Editing a minibinder against a VOC family protein from Actinomycetes

Target sequence: MPTSRVQLALNVEDVTAATAFYSTLFGVSPHKQRDGYANFEIEDPPLKLVLIENPGAQESLNHIGVESPTSEDVSAALARFRDVGLTATVAEQDFCCHAVQDKVFVEAPDVPNGWWEFYAVTDDSPANPEGLTTSACEVACNGQDNAEQDGAEQDASAGSVCCG

Starting binder sequence: GELSEKEKKEIAELIDKHGFGAVLRKFKDANLSKKVLLQMLKVFREVLEKQGFSEKRIRFFMKVGKKNVKKYLKYVKRKAAQ

The predicted pose of the binder on its target:
């Protein structure tokens, strides 16, 4: 992948059925499949399509972004955004969508969650992601009220619906 | 304890450069107390405000930050039990 590609992340009722549909639509097999999650890397057009099982979601779009080949691309983008006065924040080595990513969130009007994600995947299949932190995409993905519960839960990063 | 004003400024710079989650991972072996972690959350909010985010976006990032603090405390407890 020598250049950037657009990321579209969709909320779907049934990720298995959606994966079958989009495999047919684009004529490609999924790149990654996990419980409640699948993605496709489509060459023409350049597209990272992400499917997140989120039954009852109010909107079809979960999030949008740009995937770049390297962390240097993301750092350069951040520098440009701040230079032109956009509001942006960083999440380095963020575990999101079953991958480790260097990511920038840029506040934007009229898009899901109020931002674009600009990111690079630094480890697409991490063997043992530490459970120390959760990502913004994990919280944005479900909208569930689990944040108000005092449950002593195990690290959920491996089983979460995620993006990117 | 408590973070000094110099430490708060240093933490703010790290958060601005790397993100709150990355900073917590950087300090995974420091066994930070809940009191210190809550101060770091306050610094994180201040960083987001200085970066120019709207209140709605700040509330969302603070929700993520609070979950990260909870996971950090669980990690420290598990590590100490091994």
């Amino acid at each position: 992948m020598p250049t950037s590609r657009v990321q579209l992340a969709l909320n779907v009722e049934d990720v298995t059925a959606a994966t079958a549909f989009y495999s047919t639509l684009f004529g490609v097999s999924p790149h990654k499949q996990r419980d409640g999650y699948a993605n496709f890397e489509i060459e023409d057009p350049p597209l990272k399509l992400v499917l997140i099982e989120n039954p009852g979601a109010q909107e079809s779009l979960n999030h949008i972004g740009v995937e770049s080949p390297t962390s240097e691309d993301v750092s350069a983008a951040l520098a440009r955004f701040r230079d032109v006065g956009l509001t942006a924040t960083v999440a380095e080595q963020d575990f999101c969508c079953h991958a480790v990513q260097d990511k920038v969130f840029v506040e934007a009007p009229d898009v899901p969650n109020g931002w674009w994600e600009f990111y690079a995947v630094t480890d697409d299949s991490p063997a043992n992601p530490e459970g120390l932190t959760t990502s913004a995409c994990e919280v944005a993905c479900n909208g569930q009220d689990n944040a108000e519960q005092d449950g002593a839960e195990q690290d959920a990063s491996a089983g979460s619906v995620c993006c990117g | 304890g408590e973070l000094s004003e110099k430490e708060k400024k240093e933490i703010a710079e790290l958060i601005d450069k790397h993100g709150f989650g990355a900073v917590l991972r950087k300090f995974k072996d420091a066994n930070l107390s809940k009191k210190v972690l809550l101060q770091m959350l306050k610094v994180f909010r201040e960083v987001l405000e200085k970066q120019g985010f709207s209140e709605k976006r700040i509330r969302f990032f603070m929700k993520v930050g609070k979950k990260n603090v909870k996971k950090y405390l669980k990690y420290v407890k598990r590590k100490a039990a091994q």

All structures and effects on binding described here were computed predictions, not measurements.

Trial 1. With K17->E, the binder's predicted affinity for the target stayed about where it was. Lysine and glutamate alike, at this spot in the binder's first helix, only grazed target V90 and E92. Even a charge reversal mattered little, probably because the side chain was so weakly engaged. The starting design remained the parent.

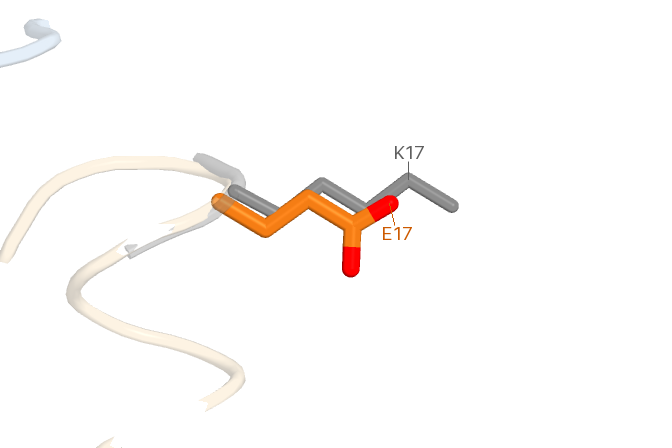
K17->E, with the old side chain gray and the new one orange; target residues, blue in these close-ups, are too distant to be drawn here. Here and below, any dashes link polar atoms that lie close in one sampled model; the discussion ignores those that don't recur across predictions.

Trial 2. The edit was L24->Q. Predicted outcome: a gain of affinity. In helix 2, leucine had rested against target T133, whereas glutamine only brushed L132. Next door, binder R25 traded hydrogen bonds to T133 and the Q93 backbone for one to the L132 backbone. A polar side chain may have suited this margin better, though the contacts gave no clear explanation. This design became the parent.

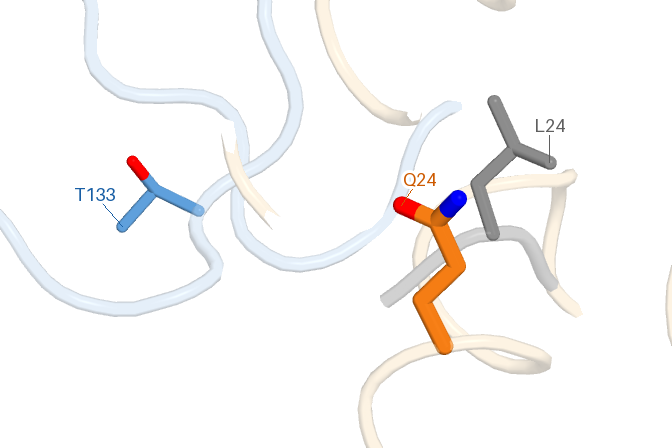
L24->Q beside target T133.

Trial 3. As I read the prediction, D16->K + F53->I was a large loss for binding. Binder D16 had formed a salt bridge with target R82, which a positively charged lysine could not replace. In the loop before helix 4, F53 had spread across target T87, A88, T89 and E107, while the shorter, branched isoleucine reached only T87. Either edit could have hurt, and neither was kept.

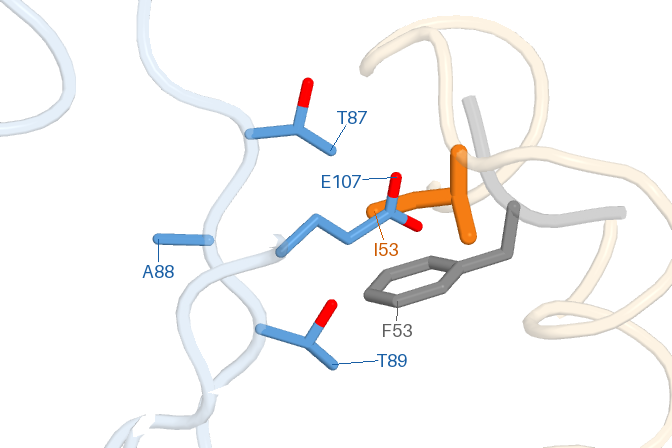
F53->I with target T87, A88, T89 and E107.

Trial 4. With F61->L, predicted affinity fell sharply. From helix 4, the phenylalanine ring had lain against T89, F105 and W115 on the target's strands; leucine retained only W115. Both side chains are hydrophobic, so the likely problem was that leucine lacked the reach and flat face to cover this partly aromatic patch. The parent stood.

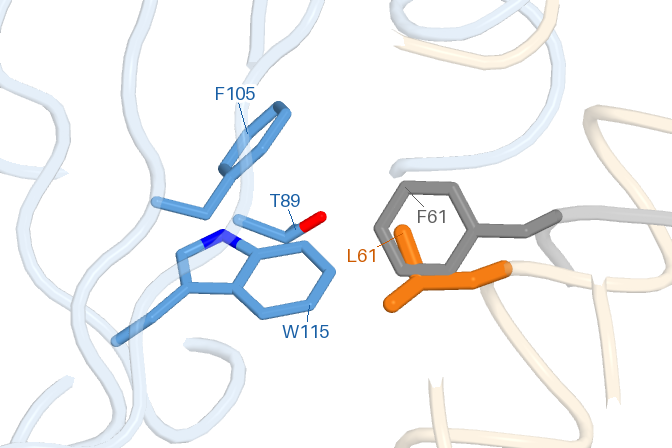
F61->L with target T89, F105 and W115.

Trial 5. The edits were M40->L + R57->L. Predicted outcome: a gain of affinity. Position 40, in helix 3, had no lasting target contact either way. In helix 4, R57 had touched target W115 and hydrogen-bonded to the N113 backbone. Leucine gave up that bond but nestled against both E107 and W115, and binder S54 gained hydrogen bonds to E107. A compact nonpolar residue plausibly fitted better beside the tryptophan, but the two edits were not separated. Both entered the parent.

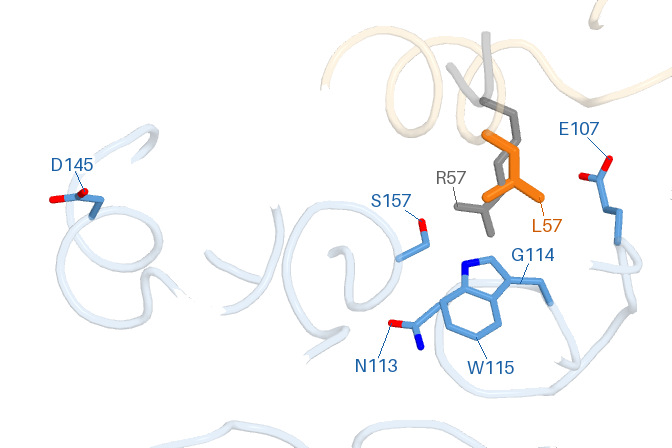
R57->L near target E107, N113, G114 and W115.

Trial 6. By my reading, F61->L on this new parent was a predicted loss for binding. Here phenylalanine had contacted target T89 and F105, and leucine held only T89. In both backgrounds the edit cost the contact with F105, which suggested that ring-against-ring packing was worth having. F61 stayed.

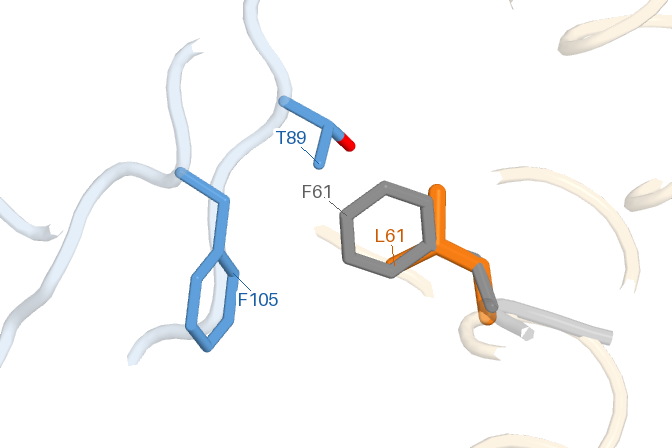
F61->L with target T89 and F105.

Trial 7. With D16->S + L57->Q, computed affinity dropped a long way. Serine preserved a backbone hydrogen bond to target R82 but, being uncharged, lost the salt bridge. Glutamine still touched target E107 but left W115, perhaps because a polar amide is a poorer partner for that ring than leucine. The blame could not be divided, and both edits were discarded.

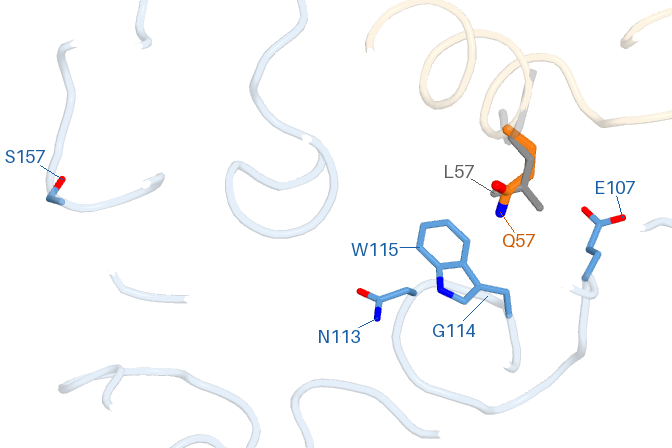
L57->Q near target E107, N113, G114 and W115.

Trial 8. The edit was K67->G. Predicted outcome: essentially no change in affinity. This helix 4 lysine had only skimmed target E138, V139 and N142, and glycine made a backbone hydrogen bond to T134 instead. The side chain apparently contributed little, or the new bond offset its removal. The parent kept K67.

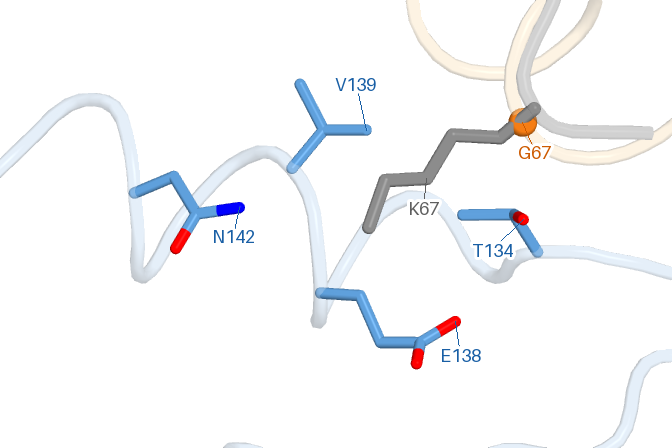
K67->G near target T134, E138, V139 and N142.

Trial 9. To my eye, G52->P came out as a large predicted loss for binding. Both residues made only glancing contact with target T87 and E107, although binder Q51 shifted from T89 toward T87 and A88. Glycine allows backbone angles that proline forbids, so the edit may have strained the loop that positions binder F53 and S54. It was dropped.

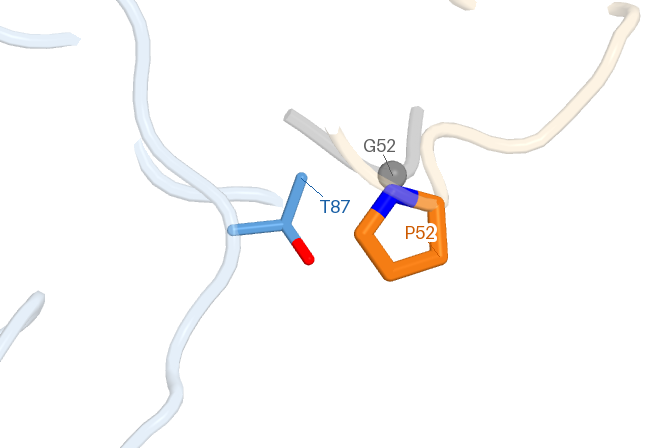
G52->P beside target T87.

Trial 10. With Q51->N + K56->L, modelled affinity held roughly steady. At the end of helix 3, Q51 had touched and hydrogen-bonded to target T89; the shorter asparagine made a backbone hydrogen bond to T87 instead. Position 56, in helix 4, stayed clear of the target. The bond to T89 therefore seemed dispensable, unless the edits offset each other. The parent was unchanged.

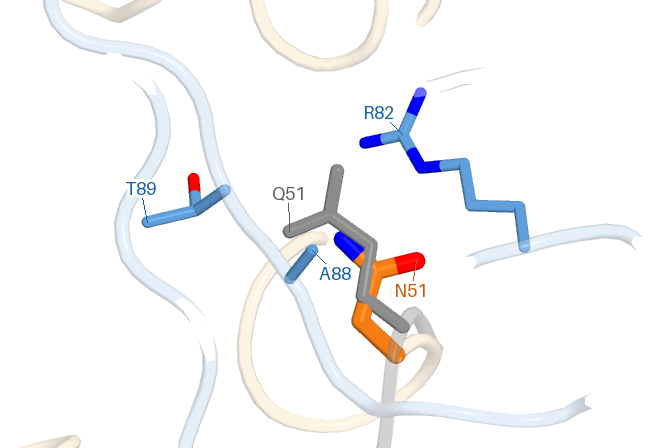
Q51->N near target R82, A88 and T89.

Trial 11. The edit was K17->Y. Predicted outcome: no appreciable change in affinity. Tyrosine merely grazed target V90 and E92, as lysine had, and no other contacts moved. Positive, negative and aromatic side chains had now fared alike, suggesting that the target was largely indifferent to this position. K17 remained.

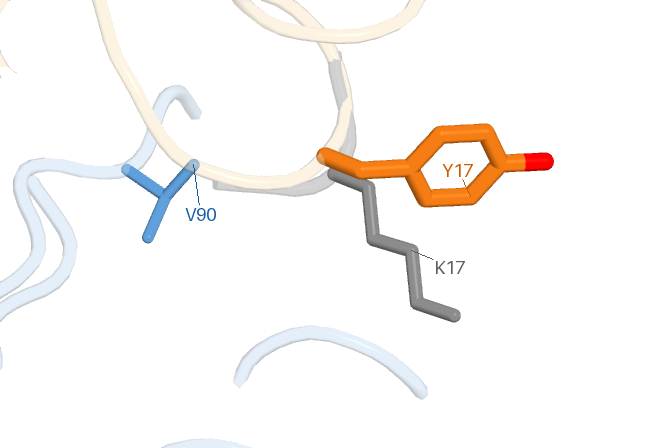
K17->Y beside target V90.

Trial 12. As I saw it, L48->R + K56->R was a heavy loss for predicted binding. In helix 3, L48 had leaned on target T89; arginine kept that contact and added a hydrogen bond. R56 just reached target N113 and G114, where lysine had made no lasting contact. These contacts did not explain the result. Burying a charge at 48 may have cost more than the bond repaid, but that edit was not tested alone. Neither was carried forward.

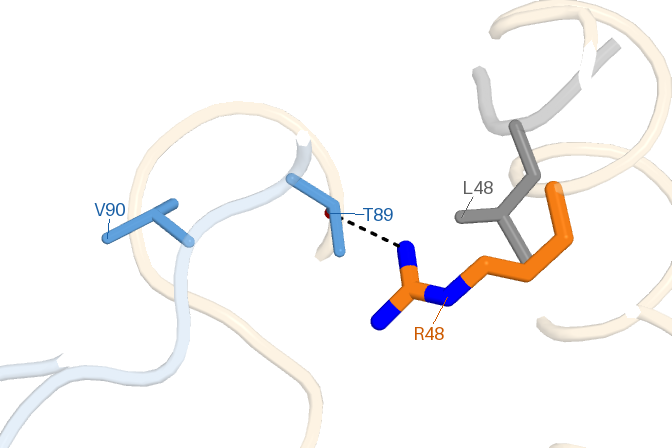
L48->R with target T89 and V90.

Trial 13. With L57->Y, expected affinity fell. Tyrosine kept leucine's contacts with target E107 and W115 and added F105. Elsewhere, however, binder D16 lost its hold on target R82, and binder L48 came away from T89. I inferred that the bulkier ring shifted how the binder sat, so a local gain came at a price farther off. L57 stayed.

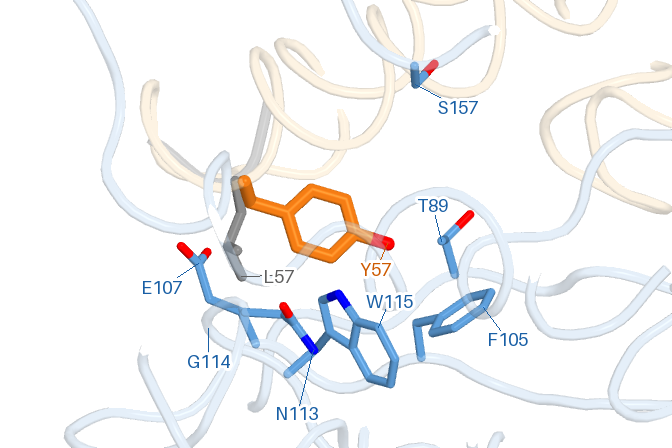
L57->Y among target T89, F105, E107, N113, G114 and W115.

Trial 14. The edit was D16->K, this time alone. Predicted outcome: a loss of affinity. Aspartate's salt bridge and backbone hydrogen bond to target R82 both vanished, leaving lysine in faint contact with R82 and V90. Replacing an attractive charge pair with two positive charges was the likely cause. The loss was smaller than in trial 3, hinting that F53->I had also hurt, though the parents differed. D16 was retained.

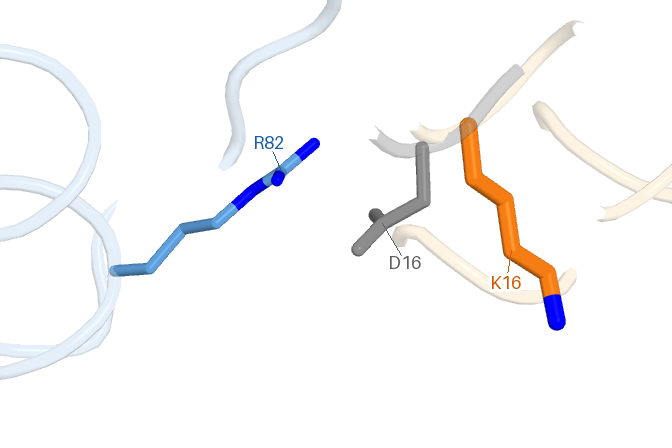
D16->K beside target R82.

Trial 15. The way I read it, K66->A was a predicted gain for binding. Neither residue at this helix 4 position had a lasting target contact. Binder R25 picked up target L132 and T134, and binder K67 met S135, but those contacts had also appeared in trials 7 and 10 without an improvement. Alanine favors helices and may have steadied this one; the contacts left the cause open. This design became the parent.

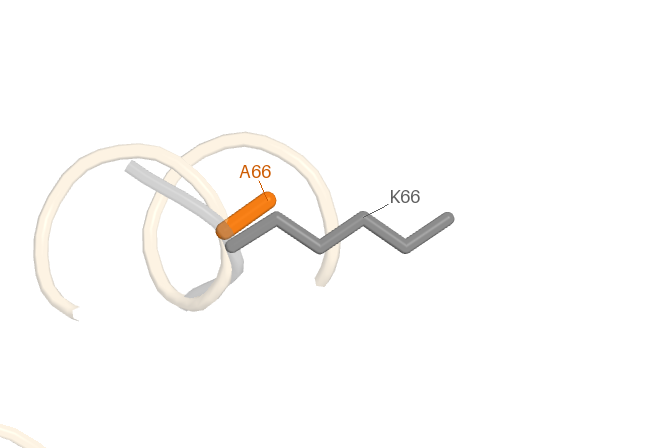
K66->A, with no target residue near enough to be drawn.

Trial 16. With Y72->V, predicted affinity declined. Late in helix 4, tyrosine had rested on L132 in a target loop, and valine made no lasting contact. Binder R25 also lost its grip on L132 and T134. The large ring may have helped hold that loop where R25 could reach it. The edit was not kept.

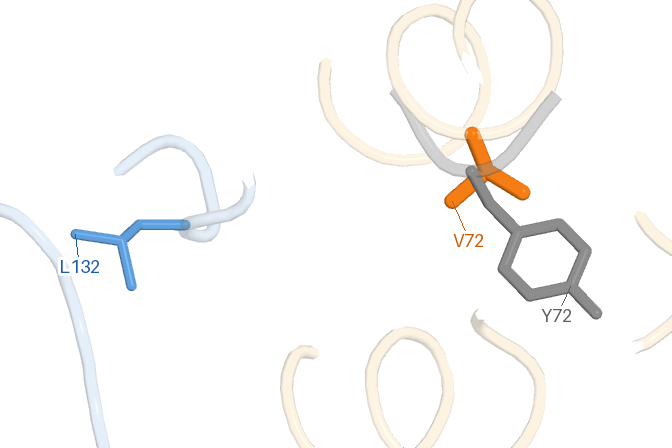
Y72->V beside target L132.

Trial 17. The edit was Y72->A. Predicted outcome: a loss of affinity. Alanine likewise fell short of target L132, and binder R25 again let go of that residue. Because alanine suits a helix much better than valine does, the shared loss pointed to missing side-chain bulk more than to helix stability. Y72 stayed.

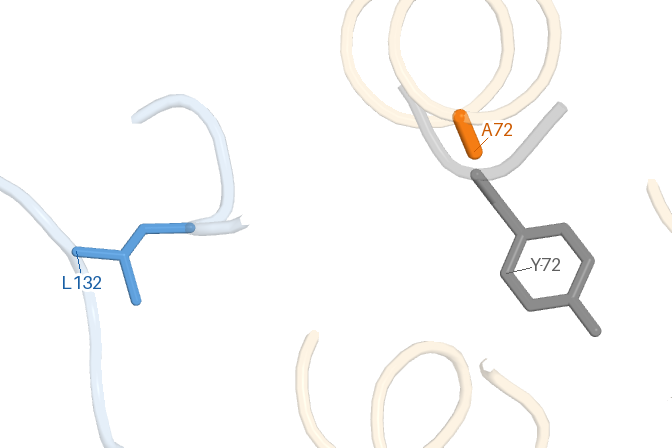
Y72->A beside target L132.

Trial 18. In my reading, F53->M was a non-event for predicted binding. Methionine gave up phenylalanine's contacts with target A88 and E107 but still covered T87 and T89, whereas the isoleucine of trial 3 had reached only T87. A long, flexible nonpolar chain apparently could stand in for the ring. The parent kept F53.

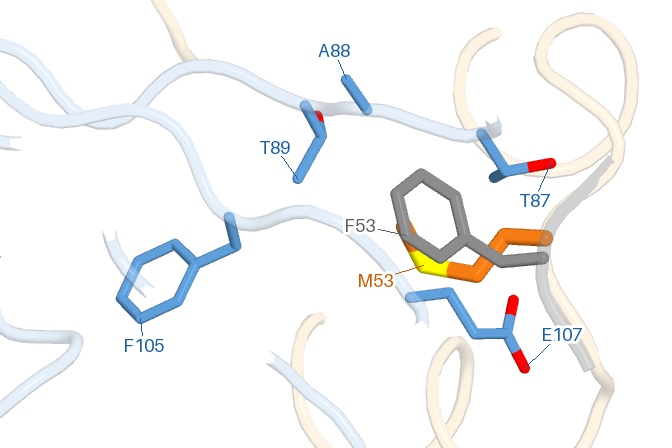
F53->M with target T87, A88, T89, F105 and E107.

The best design overall came from trial 15 and carried L24->Q + M40->L + R57->L + K66->A. It was predicted to bind far better than the starting design, and its interface was modelled with confidence.

Final binder sequence: GELSEKEKKEIAELIDKHGFGAVQRKFKDANLSKKVLLQLLKVFREVLEKQGFSEKLIRFFMKVGAKNVKKYLKYVKRKAAQ

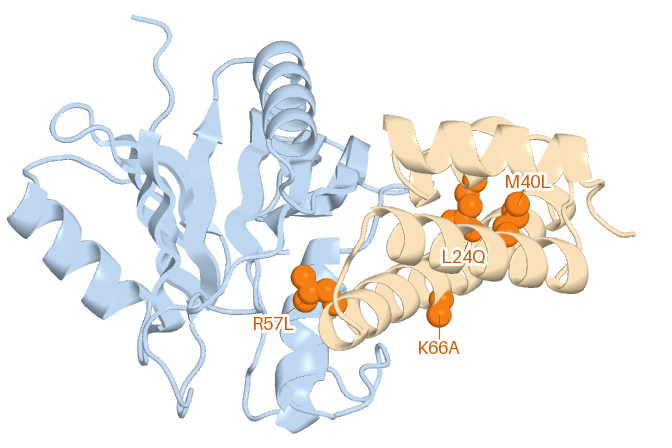
The final complex, with the target pale blue, the binder pale orange and the side chains that differ from the start as orange spheres.

The predictions favored a binder that covered the target's strands with well-fitted nonpolar side chains: an aromatic ring at 61 against T89 and F105, leucine at 57 against E107 and W115, and phenylalanine or methionine at 53 over T87 and T89. They also favored an acidic residue at 16 facing target R82, a large side chain at 72 on target L132, and glycine at 52. Glutamine at 24 and alanine at 66 helped for less clear reasons, while 17 and 67 tolerated the changes tried.

Several other binder positions supported the modelled interface but were never edited. H18 hydrogen-bonded to target E92 and S54 to E107, while R25, N68 and K71 bonded to the loop from L132 to S135. F60 and V64 lay against target V139, and Y75 against L132.

The predictions argued against lysine at 16, proline at 52, tyrosine at 57 and smaller residues at 61 or 72. Serine at 16, isoleucine at 53, glutamine at 57 and arginine at 48 or 56 were also suspect, but appeared only in paired edits.